User: The target is guanine nucleotide-releasing factor 2 (C3G) from Drosophila melanogaster, and the design is a 93-residue minibinder.

Target: KSLEIAEQMTLLDAELFTKIEIPEVLLFAKDQCEEKSPNLNKFTEHFNKMSYWARSKILRLQDAKEREKHVNKFIKIMKHLRKMNNYNSYLALLSALDSGPIRRLEWQKGITEEVRSFCALIDSSSSFRAYRQALAETNPPCIPYIGLILQDLTFVHVGNQDYLSKGVINFSKRWQQYNIIDNMKRFKKCAYPFRRNERIIRFFDNFKDFMGEEEMWQISEKIKPR

Starting design: SEAEYAKLILKFLLWIAKLLIRYAREKAEKGDLESAIQQLEMAIEWAKIALEEAEKALEELGDPEAKELIREAEELIKEAEKLIEELKREKEK

Predicted structure:
């Protein structure tokens, strides 16, 4: 069941990822204007909806034992997502489990340790070194973390002049852009071999009932008062 | 080698310029003329860089492929400039 859920999440993510046009990411890196990048926006909105859905699913449960059951189910799904190289949904669920309202609820040591282990993969304190190493060893099919692609392209644009001096092109800037885009293009080409389950796909494509940030904090504080 | 990396980068720059022009035409067809013009300006920017480097490579190496890259870059720049002028006239209506 967890494997099928991960497969269907991945099919939907891949569909949305494939629609992102290369000009969208390059233009976003230059302007940071989401309105000019509609397919990219849909992909990032789906990421956020998935994360907020997972948080809502956990926080709505009154019974601590039921909350632990659901967190363990999300952990199983995340393990499957990692094995199929869907880093994007993996991070969406991780951001839910590591969110303030969720994280502050005291969990069994095993759960806390697994979440901490998952966070190591995307640890930003070393410029995402662990993630970059994992991605470099990853063969398609893969859905990479789009946030890092956007961050890298933005950094290359802002941190590098087009010319080192009059008439001297900054070749290093263009090489960095090339490598980022080429890697993204490589992953856009490969399809996942999973069979589509329209019932599950429709569920994830149709997120409607999730809490706002303030409501989540209020519920979290009701469960575990300060 | 350095020469191989340079050619790869020039082809990349021109490939992106082509994508930007295609994407701009799609935006223009949907009425988003300002976005289309911005994308065409970026296409020209990238194609001009490729043109400058291809001209240096021709002088240095005499490579027949550099001559073709120069022609391609010039064609893309001309195409994008023409389209920008058409879109600017349409925007003023």
């Amino acid at each position: 069941k967890s494997l099928e859920i991960a497969e269907q999440m991945t099919l939907l993510d891949a569909e949305l990822f494939t629609k992102i046009e290369i000009p969208e990411v390059l233009l976003f890196a230059k302007d940071q204007c989401e309105e000019k990048s509609p397919n990219l926006n849909k992909f990032t909105e789906h990421f956020n909806k998935m994360s907020y859905w997972a948080r809502s699913k956990i926080l709505r449960l009154q019974d601590a034992k039921e909350r632990e059951k659901h967190v363990n189910k999300f952990i199983k799904i995340m393990k499957h997502l990692r094995k199929m190289n869907n880093y994007n949904s993996y991070l969406a669920l991780l951001s839910a489990l590591d969110s303030g309202p969720i994280r502050r609820l005291e969990w069994q040591k095993g759960i806390t340790e697994e979440v901490r282990s998952f966070c190591a993969l995307i640890d930003s304190s070393s410029s995402f070194r662990a993630y970059r190493q994992a991605l470099a060893e990853t063969n398609p099919p893969c859905i990479p973390y789009i946030g890092l692609i956007l961050q890298d392209l933005t950094f290359v644009h802002v941190g590098n002049q087009d010319y080192l001096s009059k008439g001297v092109i900054n070749f290093s800037k263009r090489w960095q852009q090339y490598n980022i885009i080429d890697n993204m293009k490589r992953f856009k080409k490969c399809a996942y071999p999973f069979r589509r389950n329209e019932r599950i796909i429709r569920f994830f494509d149709n997120f409607k009932d999730f809490m706002g940030e303030e409501e989540m904090w209020q519920i979290s504080e009701k469960i575990k008062p300060r | 080698s350095e020469a191989e990396y340079a050619k790869l980068i020039l082809k990349f720059l021109l490939w992106i310029a082509k994508l930007l022009i295609r994407y701009a035409r799609e935006k223009a067809e949907k009425g988003d003329l300002e976005s289309a013009i911005q994308q065409l300006e970026m296409a020209i920017e990238w194609a001009k860089i490729a043109l400058e480097e291809a001209e240096k490579a021709l002088e240095e190496l005499g490579d027949p492929e550099a001559k073709e890259l120069i022609r391609e870059a010039e064609e893309l720049i001309k195409e994008a400039e023409k389209l920008i002028e058409e879109l600017k006239r349409e925007k003023e209506k």

How does this design sit on C3G?

Expert: All structures and binding effects here are computed rather than measured. The binder lays two helices against a largely helical surface. On helix 1, Y5, L8, I9 and F12 cover the patch around target F171, W175 and Y178, while L19, L20 and Y23 gather around target P23. On helix 2, Q38 hydrogen bonds to target K36, Q39 and M42 rest on target L27, and I49 and E53 meet I169 in a target loop.

User: If we make I9W and E52V in the binder, do we lose affinity?

Expert: Yes, predicted affinity falls sharply. Binder I9 originally fits against target F171, R174 and W175, and binder E52 hydrogen bonds to target Y163. The variant cannot be placed reliably, so its contacts are unknown. Tryptophan may crowd the first site, and a valine side chain cannot make that hydrogen bond, but their effects cannot be separated. The starting design remains the running best.

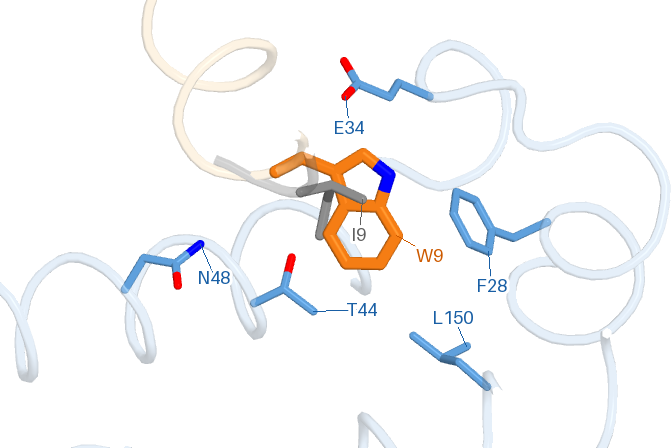
I9W near target F28, E34 and L150, with the old binder overlaid on the new pose, the old side chain gray, the new one orange and target residues blue. Dashes in these pictures mark polar contacts in a single prediction; some don't hold up in repeat predictions, and the text doesn't count them.

User: Sort Y5M with M42W into one of three bins: stronger binder, weaker binder, or no change.

Expert: Weaker binder, by a wide predicted margin. In the running best, Y5 lies against target W175 and M42 against target L27. The variant has no dependable pose. Losing the tyrosine ring or adding tryptophan's bulk could be responsible, and neither substitution is kept.

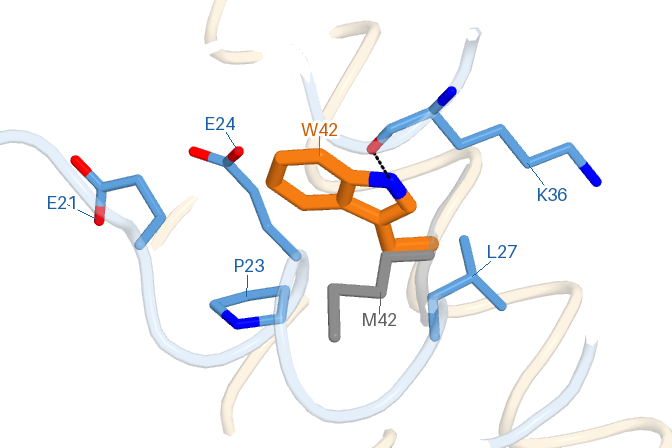
M42W near target P23, L27 and K36, with the old binder overlaid on the new pose.

User: Does the variant with Q38E and M42F retain less affinity than the running best?

Expert: No, it is predicted to hold much more, and it becomes the running best. At binder position 38, the hydrogen bond to target K36 becomes a salt bridge, pairing a negative carboxylate with the positive lysine. One helical turn along, F42 spreads over target L26, L27 and K30, where methionine meets only L27. Both are plausible gains, but they arrive together, so neither earns the credit alone.

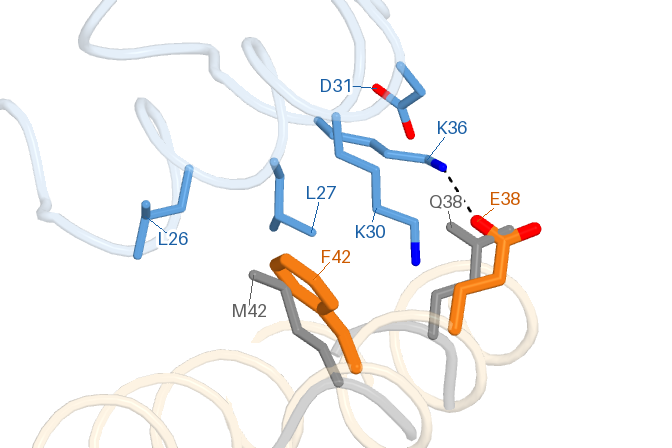
M42F and Q38E with target L26, L27, K30 and K36.

User: Does L19F with E38Q leave binding intact?

Expert: No, it severely impairs modelled binding, and the pair is dropped. Binder L19, on helix 1, nestles against target I22 and P23, where a phenyl ring may not fit. E38Q removes the charge that pairs with target K36. Without a trustworthy pose for the variant, both explanations remain inferences.

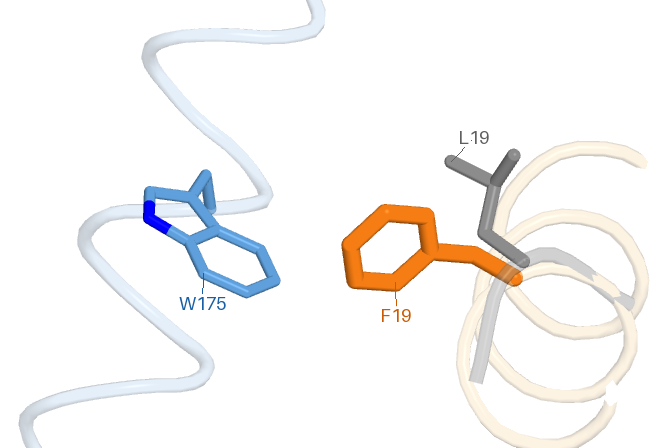
L19F near target W175, with the old binder overlaid on the new pose.

User: If we make Y5Q and E38Q, do we lose affinity?

Expert: Yes, computed affinity falls steeply, so the running best stands. This variant gives up both the aromatic ring against target W175 and the charge facing target K36, and its placement is uncertain. E38Q now appears in two large losses, which suggests that the glutamate matters, although the accompanying substitution could explain either one.

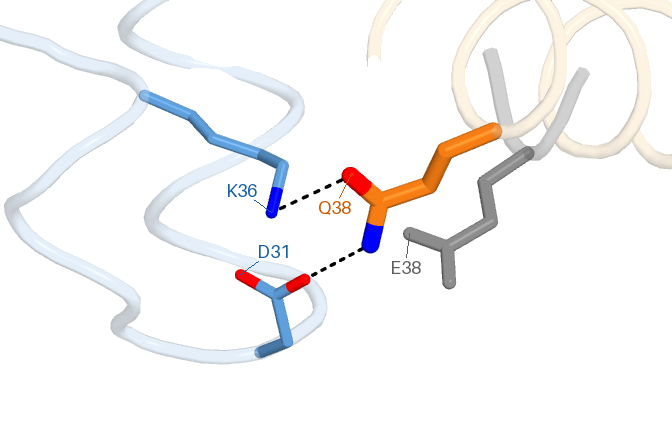
E38Q with target D31 and K36.

User: Where does S35D belong: stronger binder, weaker binder, or no change?

Expert: No appreciable change is predicted. Binder S35, on helix 2, only grazes target K36. Aspartate makes fuller contact but forms no salt bridge. Since binder E38 already pairs with that lysine, another acid may have little to add. S35 stays.

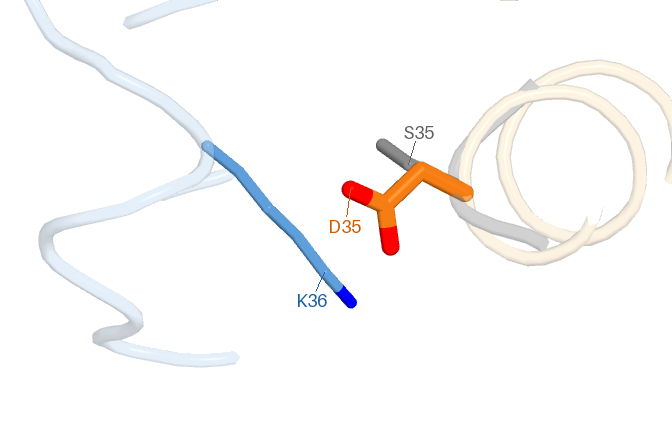
S35D with target K36.

User: Does the E53I variant retain less affinity than the running best?

Expert: No, it holds far more in the prediction. Position 53, on binder helix 2, touches target I169 and F171 both before and after, so the difference probably lies in the chemistry. Glutamate pays a price for shedding water beside those nonpolar side chains, whereas isoleucine offers them a matching hydrocarbon surface. E53I is carried forward.

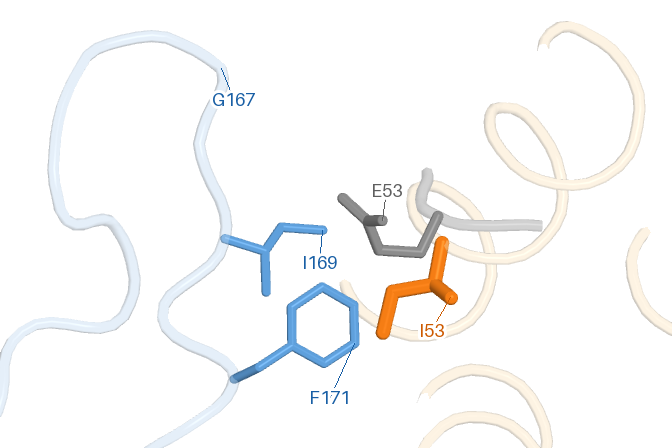
E53I with target G167, I169 and F171.

User: Does Q39L leave binding intact?

Expert: Yes, predicted binding is essentially untouched. Leucine rests on target L27, as glutamine does. Nearby contacts are reshuffled: for example, binder E45 gains a salt bridge to target K30, while binder R22 loses one to target E21. These shifts may offset any benefit of a more hydrophobic contact, and the substitution is not kept.

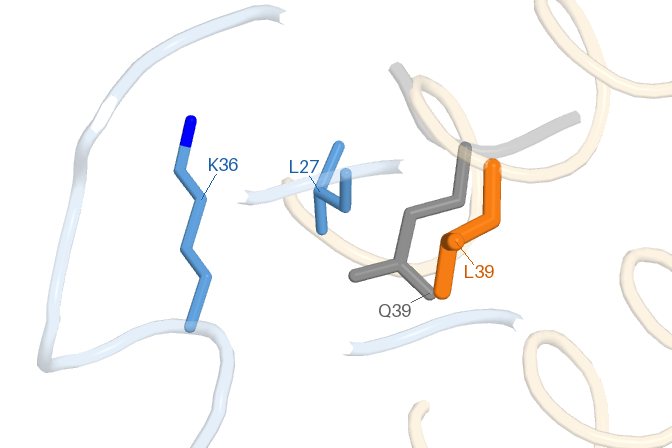
Q39L with target L27 and K36.

User: If we make W15E, do we lose affinity?

Expert: Yes, a large drop is predicted. Binder W15, on helix 1, lies across target I181 and K185. Glutamate forms a salt bridge with K185 but no longer covers I181. The charge pair seems a poor exchange for the broad nonpolar face of tryptophan, so W15 stays.

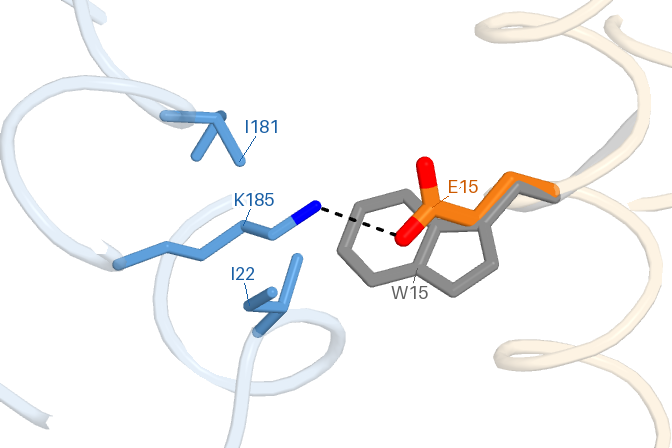
W15E with target I22, I181 and K185.

User: Sort I49W: stronger binder, weaker binder, or no change?

Expert: A much weaker binder, as modelled. I49, on binder helix 2, sits against target D162 and I169. Tryptophan keeps those neighbors and also reaches target R174, but binder A6, W15 and L20 lose touch with target F171, I181 and L27, respectively. The larger ring may shift how the whole binder seats itself. I49 is retained.

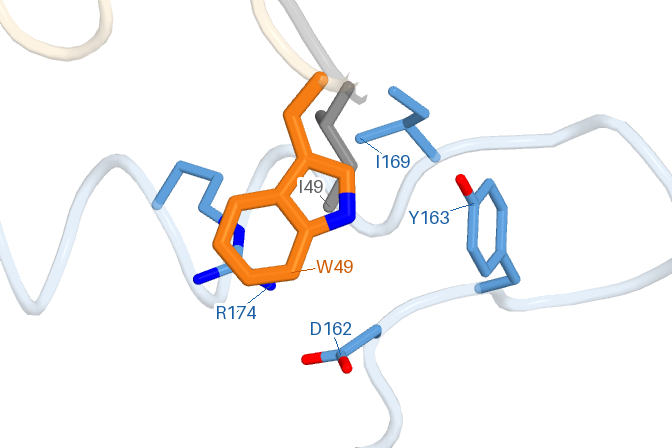
I49W with target D162, I169 and R174.

User: Does the Q39I variant retain less affinity than the running best?

Expert: No, it is expected to hold slightly more, and it becomes the running best. Isoleucine keeps the contact with target L27. Nearby, binder K27 gains a hydrogen bond to the backbone of target E35, and binder K27 and S35 settle against target K36. Leucine brings no gain here, so the small benefit may reflect isoleucine's shape more than hydrophobicity alone.

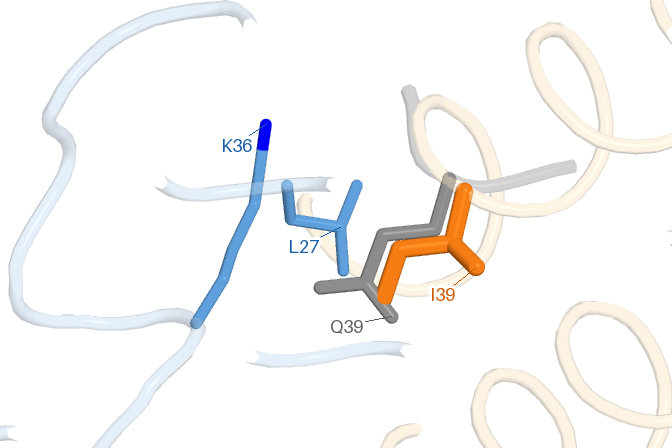
Q39I with target L27 and K36.

User: Does L8F leave binding intact?

Expert: Yes, computed binding is about the same. At this helix 1 position, leucine and phenylalanine both lean on target W175 and Y178. There appears to be room for the ring but little reward for it, and L8 stays.

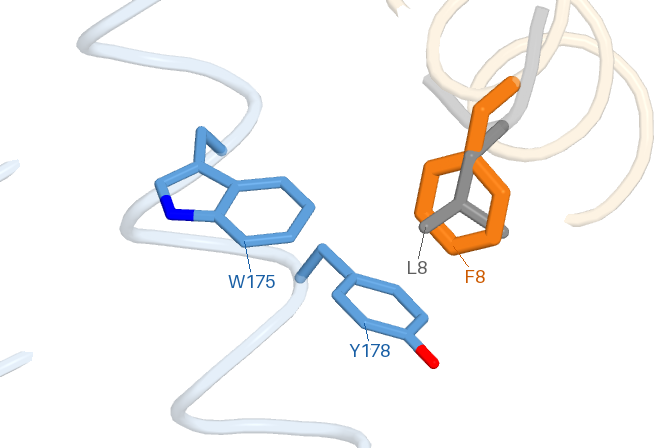
L8F with target W175 and Y178.

User: If we make I9F, do we lose affinity?

Expert: Yes, predicted affinity falls. Phenylalanine keeps isoleucine's contacts with target F171, R174 and W175 and adds Y178. However, binder Y5 comes away from target W175, and binder L8 from both W175 and Y178. The ring seems to gain its contact at its neighbors' expense, so I9 is kept.

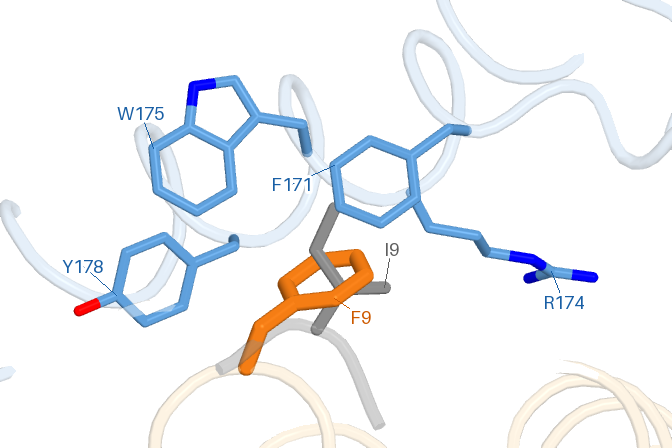
I9F with target F171, R174, W175 and Y178.

User: Which bin does F42D fall into: stronger binder, weaker binder, or no change?

Expert: Essentially no change in predicted binding. The ring's contact with target L26, L27 and K30 gives way to a salt bridge with K30, which binder E45 now pairs with too. Charge pairing may compensate for the lost packing. F42 stays, but the ring looks dispensable, which hints that Q38E matters in their joint gain.

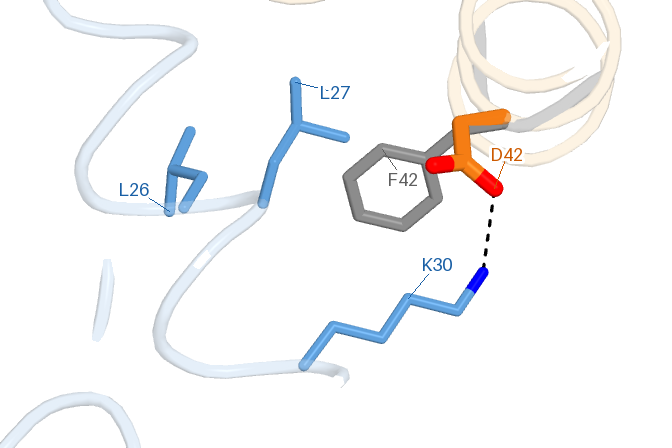
F42D with target L26, L27 and K30.

User: Which design is best overall?

Expert: The one carrying Q38E, Q39I, M42F and E53I. It is predicted to bind far better than the start, and its interface is modelled with confidence.

Final design: SEAEYAKLILKFLLWIAKLLIRYAREKAEKGDLESAIEILEFAIEWAKIALEIAEKALEELGDPEAKELIREAEELIKEAEKLIEELKREKEK

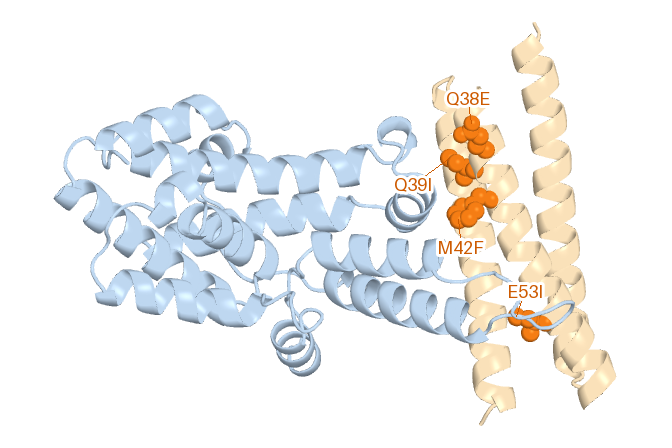
The whole final complex, with the target pale blue, the binder pale orange and the side chains that differ from the start as orange spheres.

User: What does this target want from a binder?

Expert: The predictions favor nonpolar side chains of the right size along both helices. The clearest gain is isoleucine at binder position 53, against target I169 and F171. They also favor tryptophan at 15, over target I181 and K185, and compact isoleucines at 9 and 49, facing target W175 and I169, respectively. Isoleucine at 39 adds a little against target L27.

Glutamate at binder position 38, paired with target K36, looks worth keeping, as do binder Y5, L19 and E52, though none is varied alone. There is more freedom at position 8, which takes leucine or phenylalanine, and at 42, which takes phenylalanine for packing or aspartate for pairing with target K30.

The predictions argue against large aromatic rings at binder positions 9 and 49, where added contact comes with losses elsewhere, and against glutamate at 15 or 53, where the target presents nonpolar surface.